Designing a minibinder against a bacterial 3-hydroxyacyl-ACP dehydratase

Target sequence: MKFPVPAERLIPHRLPMRLIETLESCDGETGVVRVRSDFGNPFIEGDGTLAAPALLELLAQSYAAVQGYADCCAGEPMRRGYLVGARRVEFFHAAKAKDSLKVEVHAVGSFQGFVVVEGKVLRDGVLLAKGSFKLWIVPNESLRG

Starting binder sequence: VSDEFLDRAHMALLDALKAVPPGITFDFERILIDTPDTDQALYIITKSDGSIIDLIYAERKEQ

Predicted structure:
């Protein structure tokens, strides 16, 4: 699998809820993701701005793409993940649906299906949002349960 | 805990975060309460000093 990798191959999210386009690069712990340039989702305000919580969803989906790439390389099936907490979250600037956005995510640790990820959403190098996020990655074995 | 409930609880969190002002640094933590007859999720959103910004509760009850 060569970069850029379409996000539809890496995460289970469907349109219109899939907000990311491609995984641009990944070294196993750090990923750079390109955001879709056109959103058809409930977070687009009447003035064309992207509601701040969509920036958080971008972070979550971007790490899901990193995890999906790693799972694919290991021959493992795609898994769902859920935000279960965050620390030091900050929204600095609004984004518009047509903005050229990138997401940078970095996994800082994991334990038994929990992953801590640091992430940033950027517009042309300008920081729009950041935080440290705790995700629960649902193990496939829990589906038997 | 059903995937449908987890998805709804996630969307409720995202919707509540619309109220967080720009430039505020905040935390959130989900407490998932799972009982035999209902799914429950509570989100606590706090400023960095520990003061509470919002509490979001989501519940699915069997009908």
């Amino acid at each position: 699998m060569k970069f850029p990798v379409p996000a539809e191959r890496l995460i289970p999210h469907r349109l219109p809820m899939r907000l990311i386009e491609t995984l641009e690069s990944c070294d196993g712990e750090t990923g750079v993701v390109r955001v879709r340039s056109d959103f058809g989702n409930p977070f687009i305000e009447g003035d064309g701005t992207l509601a701040a919580p969509a920036l958080l969803e971008l972070l979550a989906q971007s790490y899901a793409a990193v995890q999906g790439y790693a799972d694919c390389c290991a021959g493992e099936p795609m898994r769902r993940g859920y935000l279960v907490g965050a620390r030091r979250v900050e929204f600095f600037h609004a984004a518009k649906a047509k903005d050229s956005l990138k997401v940078e995510v970095h996994a800082v640790g994991s334990f038994q299906g929990f992953v801590v990820v640091e992430g940033k959403v950027l517009r042309d190098g300008v920081l729009l949002a950041k935080g440290s996020f705790k995700l629960w990655i649902v193990p496939n074995e829990s589906l038997r349960g | 805990v059903s995937d449908e409930f987890l998805d709804r609880a996630h969307m409720a969190l995202l919707d509540a975060l619309k109220a967080v002002p720009p430039g505020i640094t905040f935390d959130f933590e989900r407490i998932l309460i799972d009982t035999p007859d209902t799914d429950q999720a509570l989100y606590i959103i706090t400023k960095s000093d520990g003061s509470i910004i919002d509490l979001i509760y989501a519940e699915r009850k069997e009908q």

All the structures and binding outcomes described here come from computation, and none has been measured.

1. What happens when the binder's Arg30, in its first strand, is swapped to Leu? Predicted binding is stronger. The starting design has no reliable placement on the target, whereas in the mutant Leu30 rests against the target's Val84 and forms a backbone hydrogen bond with it. A nonpolar side chain probably suits this valine better than a long, charged one does. The mutant becomes the parent sequence.

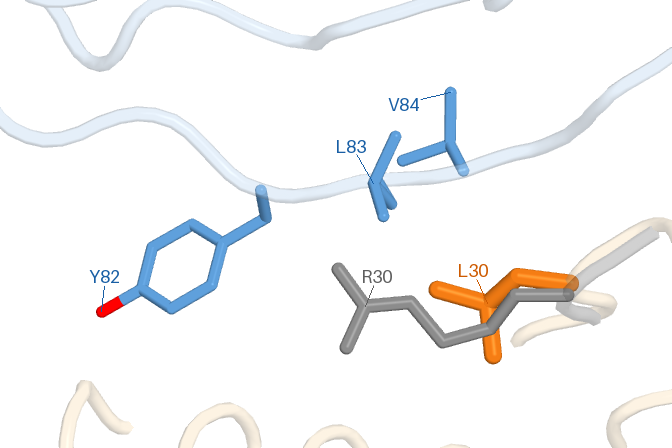
Arg30 to Leu beside the target's Tyr82, Leu83 and Val84, with the old side chain in gray, the new one in orange and target residues in blue. Dashes in these pictures mark polar contacts in a single prediction; the text goes by what most predictions agree on, which may be fewer bonds.

2. How does the binder respond to Ile24 to Met, in the loop before that strand? Predicted binding is much stronger. Both side chains only graze the target's Val89 and Glu90. Elsewhere, the binder's Asp3 gains contact with the target's Tyr82, and the binder's Tyr43 loses a hydrogen bond to the backbone of the target's Leu83. These shifts do not readily explain so large a gain. Met24 joins Leu30 in the parent sequence.

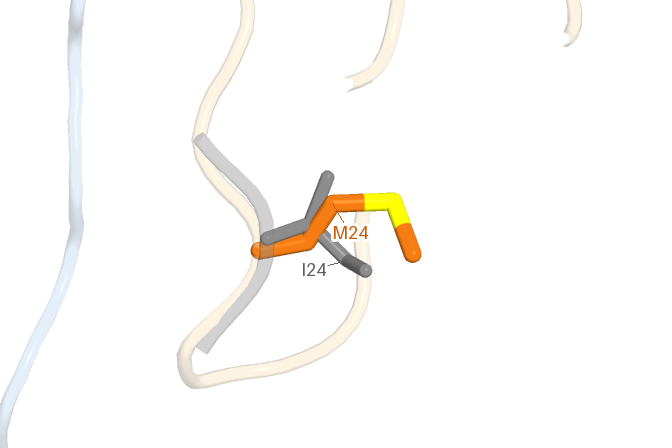
Ile24 to Met, with no target residue near enough to be drawn.

3. What comes of combining Asp7 to Ala and Leu14 to Glu, in the binder's first helix, with Phe28 to Tyr in its first strand? Predicted binding is much weaker, and the mutant cannot be placed reliably. In the parent sequence, Asp7 forms a salt bridge with the target's Arg80, Leu14 sits against the target's Phe43, Pro53, Leu56 and Glu57, and Phe28 lies on the target's Leu56, Leu83, Gly85 and Ala86. The swaps remove a salt bridge partner, put an acid near Glu57 and add a hydroxyl to a nonpolar patch. Any of these could contribute, and none is kept.

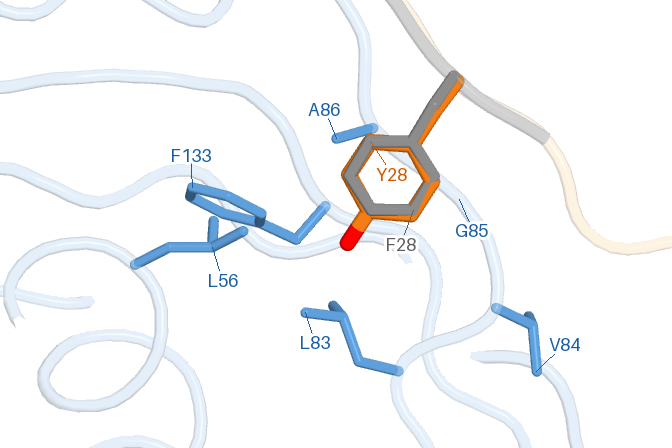
Phe28 to Tyr among the target's Leu56, Leu83, Val84, Gly85, Ala86 and Phe133.

4. What is the effect of Thr25 to Gln, in the binder's loop? The mutant is predicted to bind more weakly. Thr25 only brushes the target's Arg88, Val89 and Glu90, while Gln25 leans on Arg88 and hydrogen bonds to Glu90. The binder's Tyr43 also regains its bond to the target's Leu83, although the binder's Met11 loses touch with the target's Phe43. The contacts give no clear reason for the decline, and they show that extra hydrogen bonds need not improve a design. Thr25 stays.

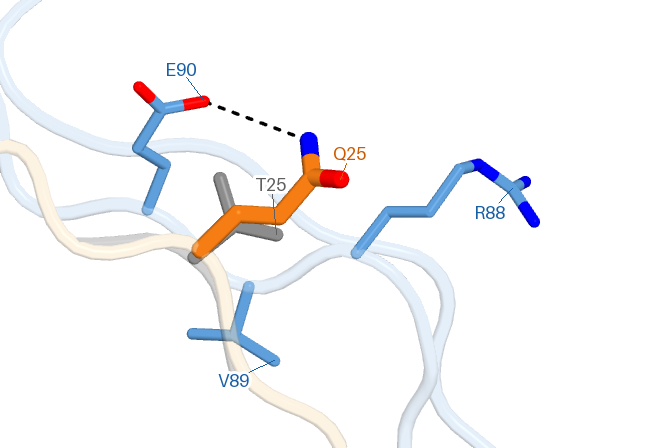
Thr25 to Gln next to the target's Arg88, Val89 and Glu90.

5. How does Leu14 to Phe, in the binder's first helix, turn out? It makes predicted binding much weaker. The ring meets the same target residues as the leucine: Phe43, Pro53, Leu56 and Glu57. However, the binder's His10 loses its hydrogen bond to Glu57, even as the binder's Tyr43 recovers its bond to the target's Leu83. The bulkier side chain may nudge the helix out of position, which would mean that shape matters here as well as hydrophobicity. Leu14 is retained.

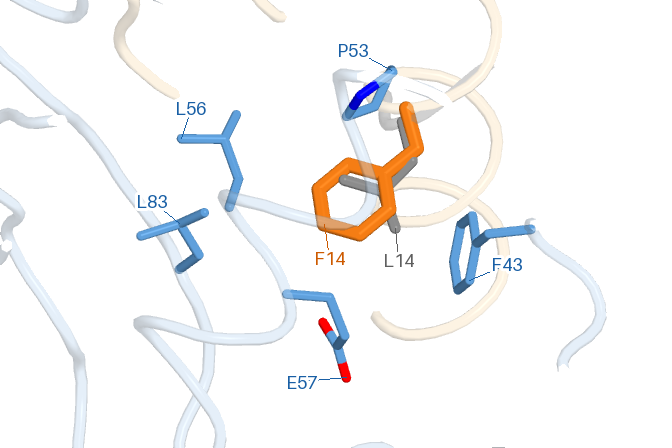
Leu14 to Phe with the target's Phe43, Pro53, Leu56, Glu57 and Leu83.

6. What if the binder takes Asp3 to Phe in its first helix, along with Pro22 to Val and Met24 to Tyr in the loop? Predicted binding is about the same. Phe3 gives up the aspartate's salt bridge with the target's Arg80, but it still touches Arg80 and Tyr82 and reaches the target's Val138. Val22 settles against the target's Phe92 and His93, where Pro22 only skimmed Phe91, and Tyr24 stays as peripheral as Met24. Gains and losses may cancel, or each swap may matter little. The parent sequence is unchanged.

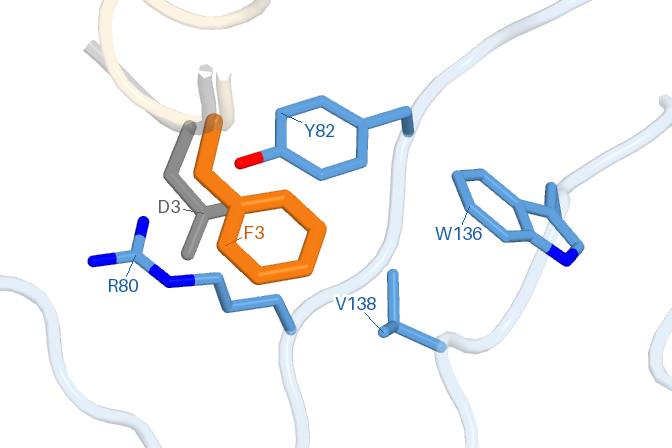
Asp3 to Phe near the target's Arg80, Tyr82, Trp136 and Val138.

7. Where does Leu6 to Met, in the first helix, leave the binder? Predicted binding hardly changes. Methionine lies against the target's Tyr82 as leucine does, and its flexible, nonpolar chain seems an adequate substitute. The binder's Asp3 no longer rests on Tyr82, nor its Phe28 on the target's Leu56, at no evident cost. The swap is not carried forward.

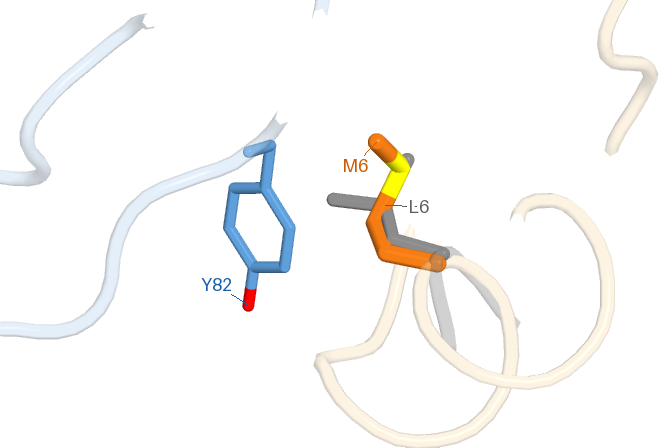
Leu6 to Met beside the target's Tyr82.

8. What does Glu29 to Phe do in the binder's first strand? Weaker binding is predicted. Glutamate and phenylalanine alike make only glancing contact with the target's Val84 and Gly85. Side chains alternate sides along a strand, so this one probably points away from the surface that its neighbors Phe28 and Leu30 engage, leaving a ring with little to cover. The binder's Asp3 also slips off the target's Tyr82, but that happened without penalty in mutant 7. Glu29 remains.

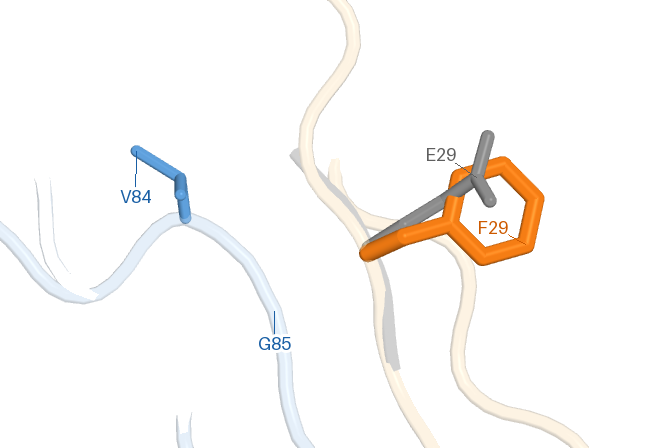
Glu29 to Phe alongside the target's Val84 and Gly85.

9. And what of Leu6 to Val, in the binder's first helix? Predicted binding is much weaker. Val6 still touches the target's Tyr82, and the binder's Asp3 loses its hold on that ring just as it did with Met6, so the contacts alone do not explain the difference. Valine is shorter than leucine or methionine, and its branch next to the backbone is less comfortable in a helix. Either feature could be responsible. The parent sequence keeps Leu6.

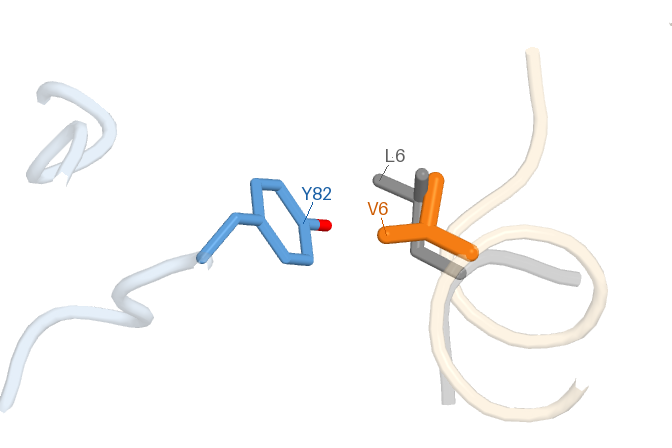
Leu6 to Val beside the target's Tyr82.

10. What follows from Leu14 to Phe in the binder's helix together with Phe26 to Tyr and Asp27 to Glu in its first strand? The prediction is much weaker binding, with no dependable arrangement of the complex. In the parent sequence, Phe26 covers the target's Val89 and Phe91 and makes backbone hydrogen bonds with the target's Arg88 and Val89. Asp27 forms a salt bridge with the target's Arg87 and bonds to the backbone of Arg88. Since Phe14 alone was very damaging in mutant 5, this result says little about the strand swaps. All three are discarded.

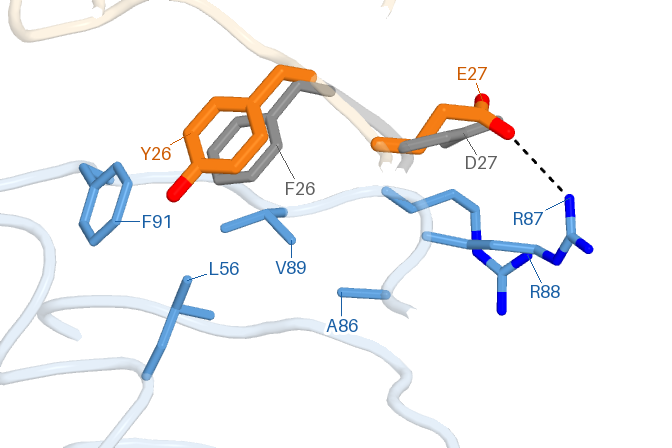
Phe26 to Tyr and Asp27 to Glu with the target's Leu56, Ala86, Arg87, Arg88, Val89 and Phe91.

11. How does the binder fare with Phe28 to Ile, in its first strand? Its predicted binding is much weaker. Ile28 keeps the backbone hydrogen bond and the contact with the target's Ala86, but it no longer reaches the target's Leu56, Leu83 or Gly85. In the binder's helix, His10 also comes away from Leu83, and Met11 from the target's Phe43. The broad ring appears to fill a space that a smaller hydrophobic side chain cannot, so Phe28 stays.

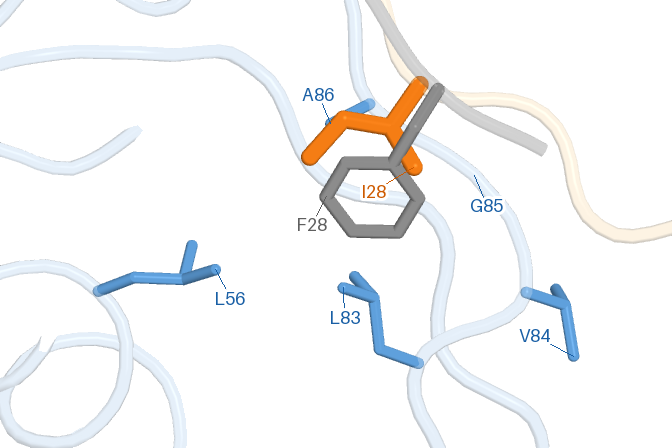
Phe28 to Ile among the target's Leu56, Leu83, Val84, Gly85 and Ala86.

12. What is the result of Leu14 to Lys, in the binder's first helix? Predicted binding becomes much weaker, and the binder has no trustworthy position on the target. Lysine might in principle pair with the target's Glu57, but the leucine's other partners on the target, Phe43, Pro53 and Leu56, are nonpolar. Burying a charge among them probably costs more than such a pair could return. With mutant 5, this suggests that the site needs both the size and the nonpolar character of leucine, which is kept.

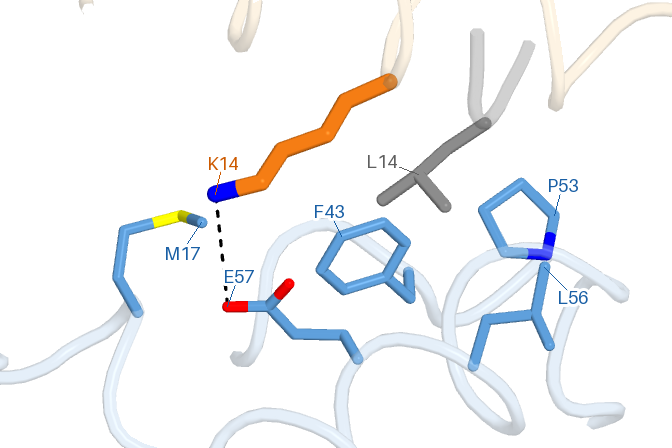
Leu14 to Lys with the target's Met17, Phe43, Pro53, Leu56 and Glu57.

13. What happens with Pro22 to Tyr in the binder's loop, Ile31 to Lys in its first strand and Ile44 to Thr in its second? Predicted binding is much stronger. Where Pro22 only skimmed the target's Phe91, Tyr22 spreads across the target's Ala52, Phe91, Phe92, His93 and Ala94. Binder positions 31 and 44 make no lasting contact with the target before or after, and the binder's Met11 lets go of the target's Phe43. The extra surface covered by the tyrosine ring is a plausible explanation, but no mutant isolates it, and the other swaps could act through the binder's fold. All three enter the parent sequence.

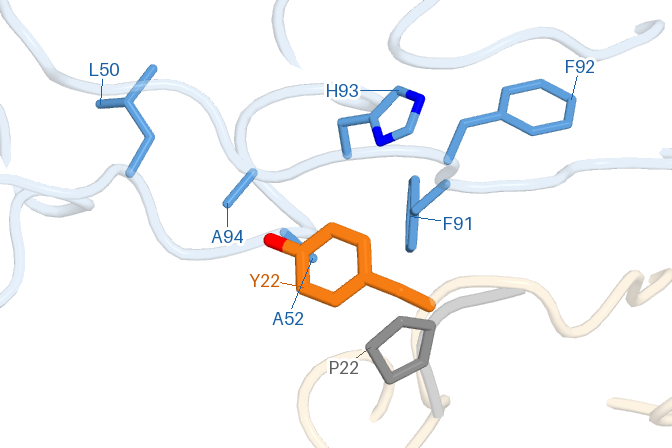
Pro22 to Tyr among the target's Leu50, Ala52, Phe91, Phe92, His93 and Ala94.

14. What does Asp3 to Glu, near the start of the binder's first helix, bring? Predicted binding is essentially unchanged. Glu3 preserves the salt bridge with the target's Arg80 and still lies against Arg80 and Tyr82, though it lacks the aspartate's hydrogen bond to Tyr82. That bond seems dispensable, and mutant 6 also hints that this position is tolerant. Asp3 stays.

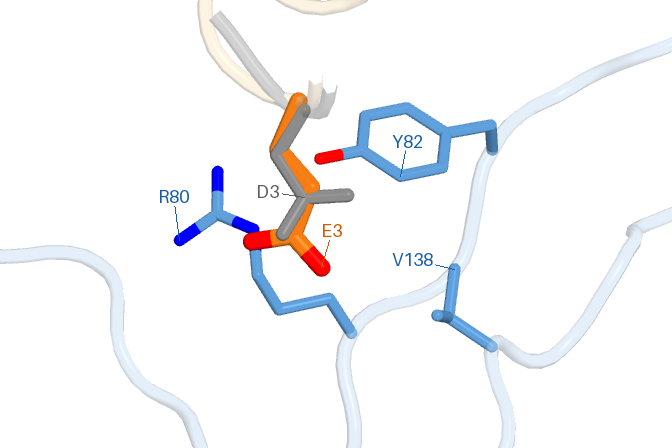
Asp3 to Glu near the target's Arg80, Tyr82 and Val138.

15. How does Phe28 to Gln play out in the binder's first strand? The swap gives weaker predicted binding. Gln28 holds on to the backbone hydrogen bond with the target's Ala86, but the ring's packing against the target's Leu56, Leu83, Gly85 and Ala86 is gone. The binder's Leu14 also parts from Leu56. As with Ile28, backbone pairing apparently cannot make up for leaving this nonpolar patch uncovered. Phe28 is retained.

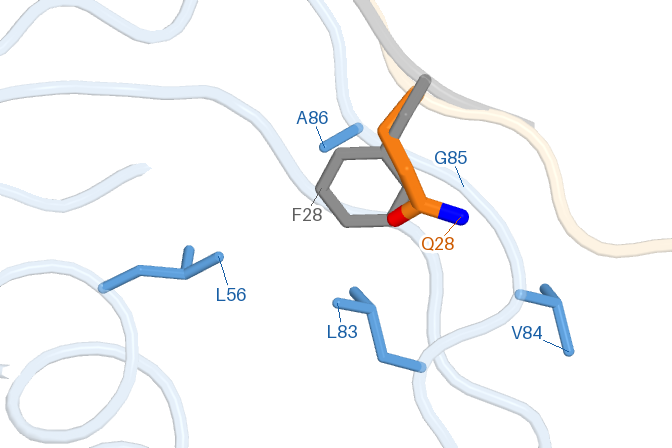
Phe28 to Gln among the target's Leu56, Leu83, Val84, Gly85 and Ala86.

16. What about Gly23 to Leu in the binder's loop, with Phe26 to His and Phe28 to Leu in its first strand? Much weaker binding is predicted, and no credible binding position emerges. In the parent sequence, Gly23 makes a backbone hydrogen bond with the target's Phe91, perhaps using a conformation that comes more easily to glycine. His26 puts a more polar ring where Phe26 covered the target's Val89 and Phe91, and Leu28 removes the ring that mutants 11 and 15 suggest is needed. Their separate effects are unknown, and none is adopted.

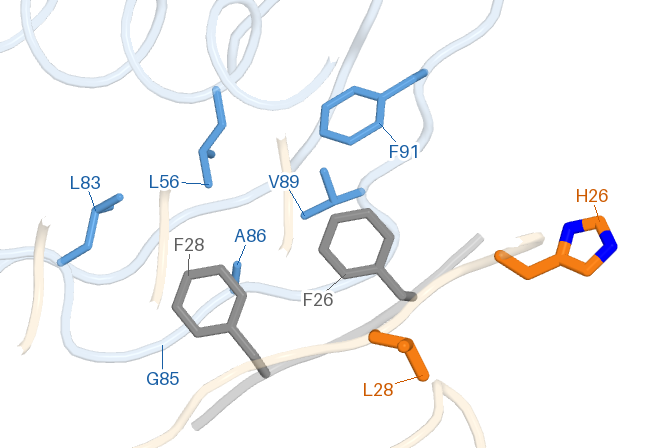
Phe28 to Leu and Phe26 to His, laid onto the parent sequence's pose, with the target's Leu56, Leu83, Gly85, Ala86, Val89 and Phe91.

17. What does Asp27 to Glu do on its own in the binder's first strand? Predicted binding stays about level. Glu27 still lies along the target's Arg87 but drops the hydrogen bond to the backbone of the target's Arg88, and the binder's Leu14 loses contact with the target's Leu56. Either acid seems acceptable beside the arginine, which makes this swap an unlikely cause of the result for mutant 10. The parent sequence keeps Asp27.

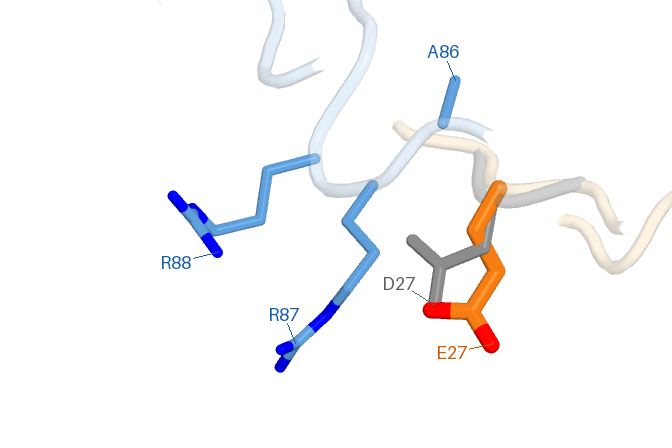
Asp27 to Glu next to the target's Ala86, Arg87 and Arg88.

18. How is the binder affected by Asp15 to Glu, in its first helix? There is no real change in predicted binding. Neither acid makes a sustained contact with the target, and the charge is conserved, so there is probably little to gain or lose. The binder's Leu14 again separates from the target's Leu56 without apparent harm. The swap is left out.

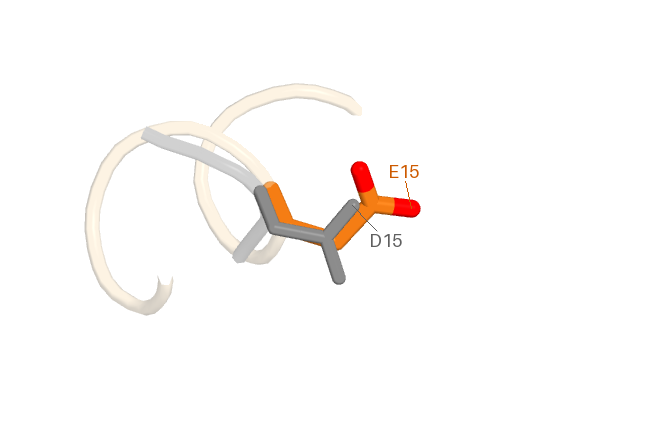
Asp15 to Glu, with no target residue within drawing range.

19. What comes of Leu17 to Gln, farther along the same binder helix? Predicted binding is much weaker. Both side chains touch the target's Pro53, but a polar amide is probably a poorer partner than leucine for the nonpolar proline ring. Elsewhere, the binder's Thr25 loses a hydrogen bond that it makes to the target's Glu90 in the current parent sequence, while the binder's Met11 regains the target's Phe43. The contact between the binder's Leu14 and the target's Leu56 disappears too, though mutants 17 and 18 tolerated that. Leu17 stays.

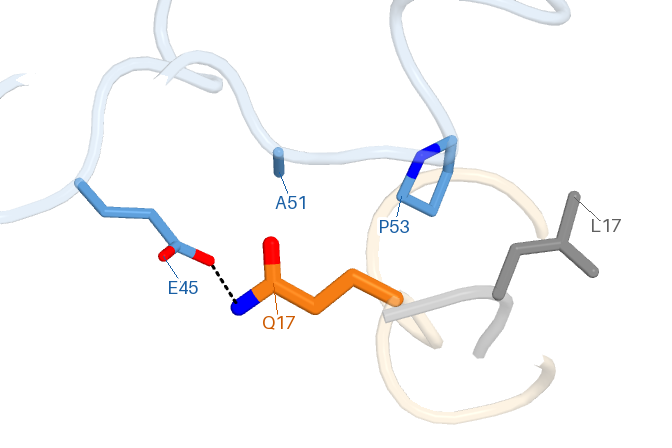
Leu17 to Gln, with the old binder laid onto the new pose, near the target's Glu45, Ala51 and Pro53.

The best design overall is mutant 13, which carries Pro22 to Tyr, Ile24 to Met, Arg30 to Leu, Ile31 to Lys and Ile44 to Thr. Its predicted binding is much stronger than that of the starting design, and its interface is modelled with confidence.

Final binder sequence: VSDEFLDRAHMALLDALKAVPYGMTFDFELKLIDTPDTDQALYTITKSDGSIIDLIYAERKEQ

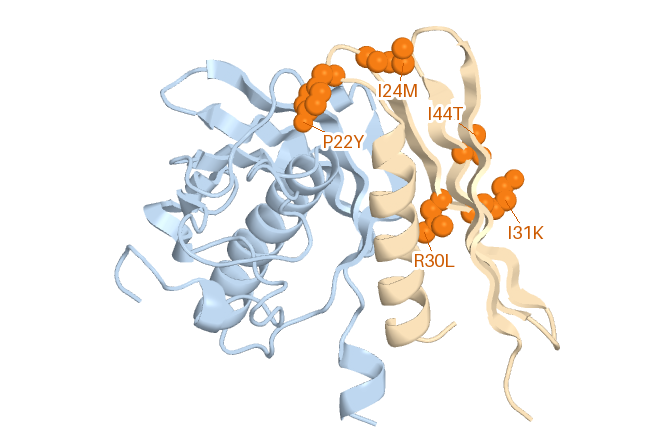
The whole final complex, with the target in pale blue, the binder in pale orange and the side chains that differ from the start as orange spheres.

For this target, the predictions favor a binder that runs a strand and its preceding loop along target residues 84 to 91, with backbone hydrogen bonds from binder positions 23, 26, 28 and 30. The best supported side chains on that strand are phenylalanine at 28, over the target's Leu56 and Leu83, and leucine at 30, against the target's Val84. Phe26 covers the target's Val89 and Phe91, and Tyr22 covers Phe91 to Ala94, although neither is tested alone. Methionine is favored over isoleucine at binder position 24 for reasons that remain unclear.

On the binder's helix, the predictions favor leucine at 14 and 17, around the target's Pro53, and leucine or methionine at 6, against the target's Tyr82. Polar contacts complete the interface: the binder's Asp3 and Asp7 meet the target's Arg80, its His10 meets the target's Glu57, and its Asp27 meets the target's Arg87. Either acid serves at binder positions 3 and 27. The changes to avoid in the binder are a charge or an aromatic ring at 14, a smaller or polar replacement at 28, valine at 6, glutamine at 17 or 25, and phenylalanine at 29.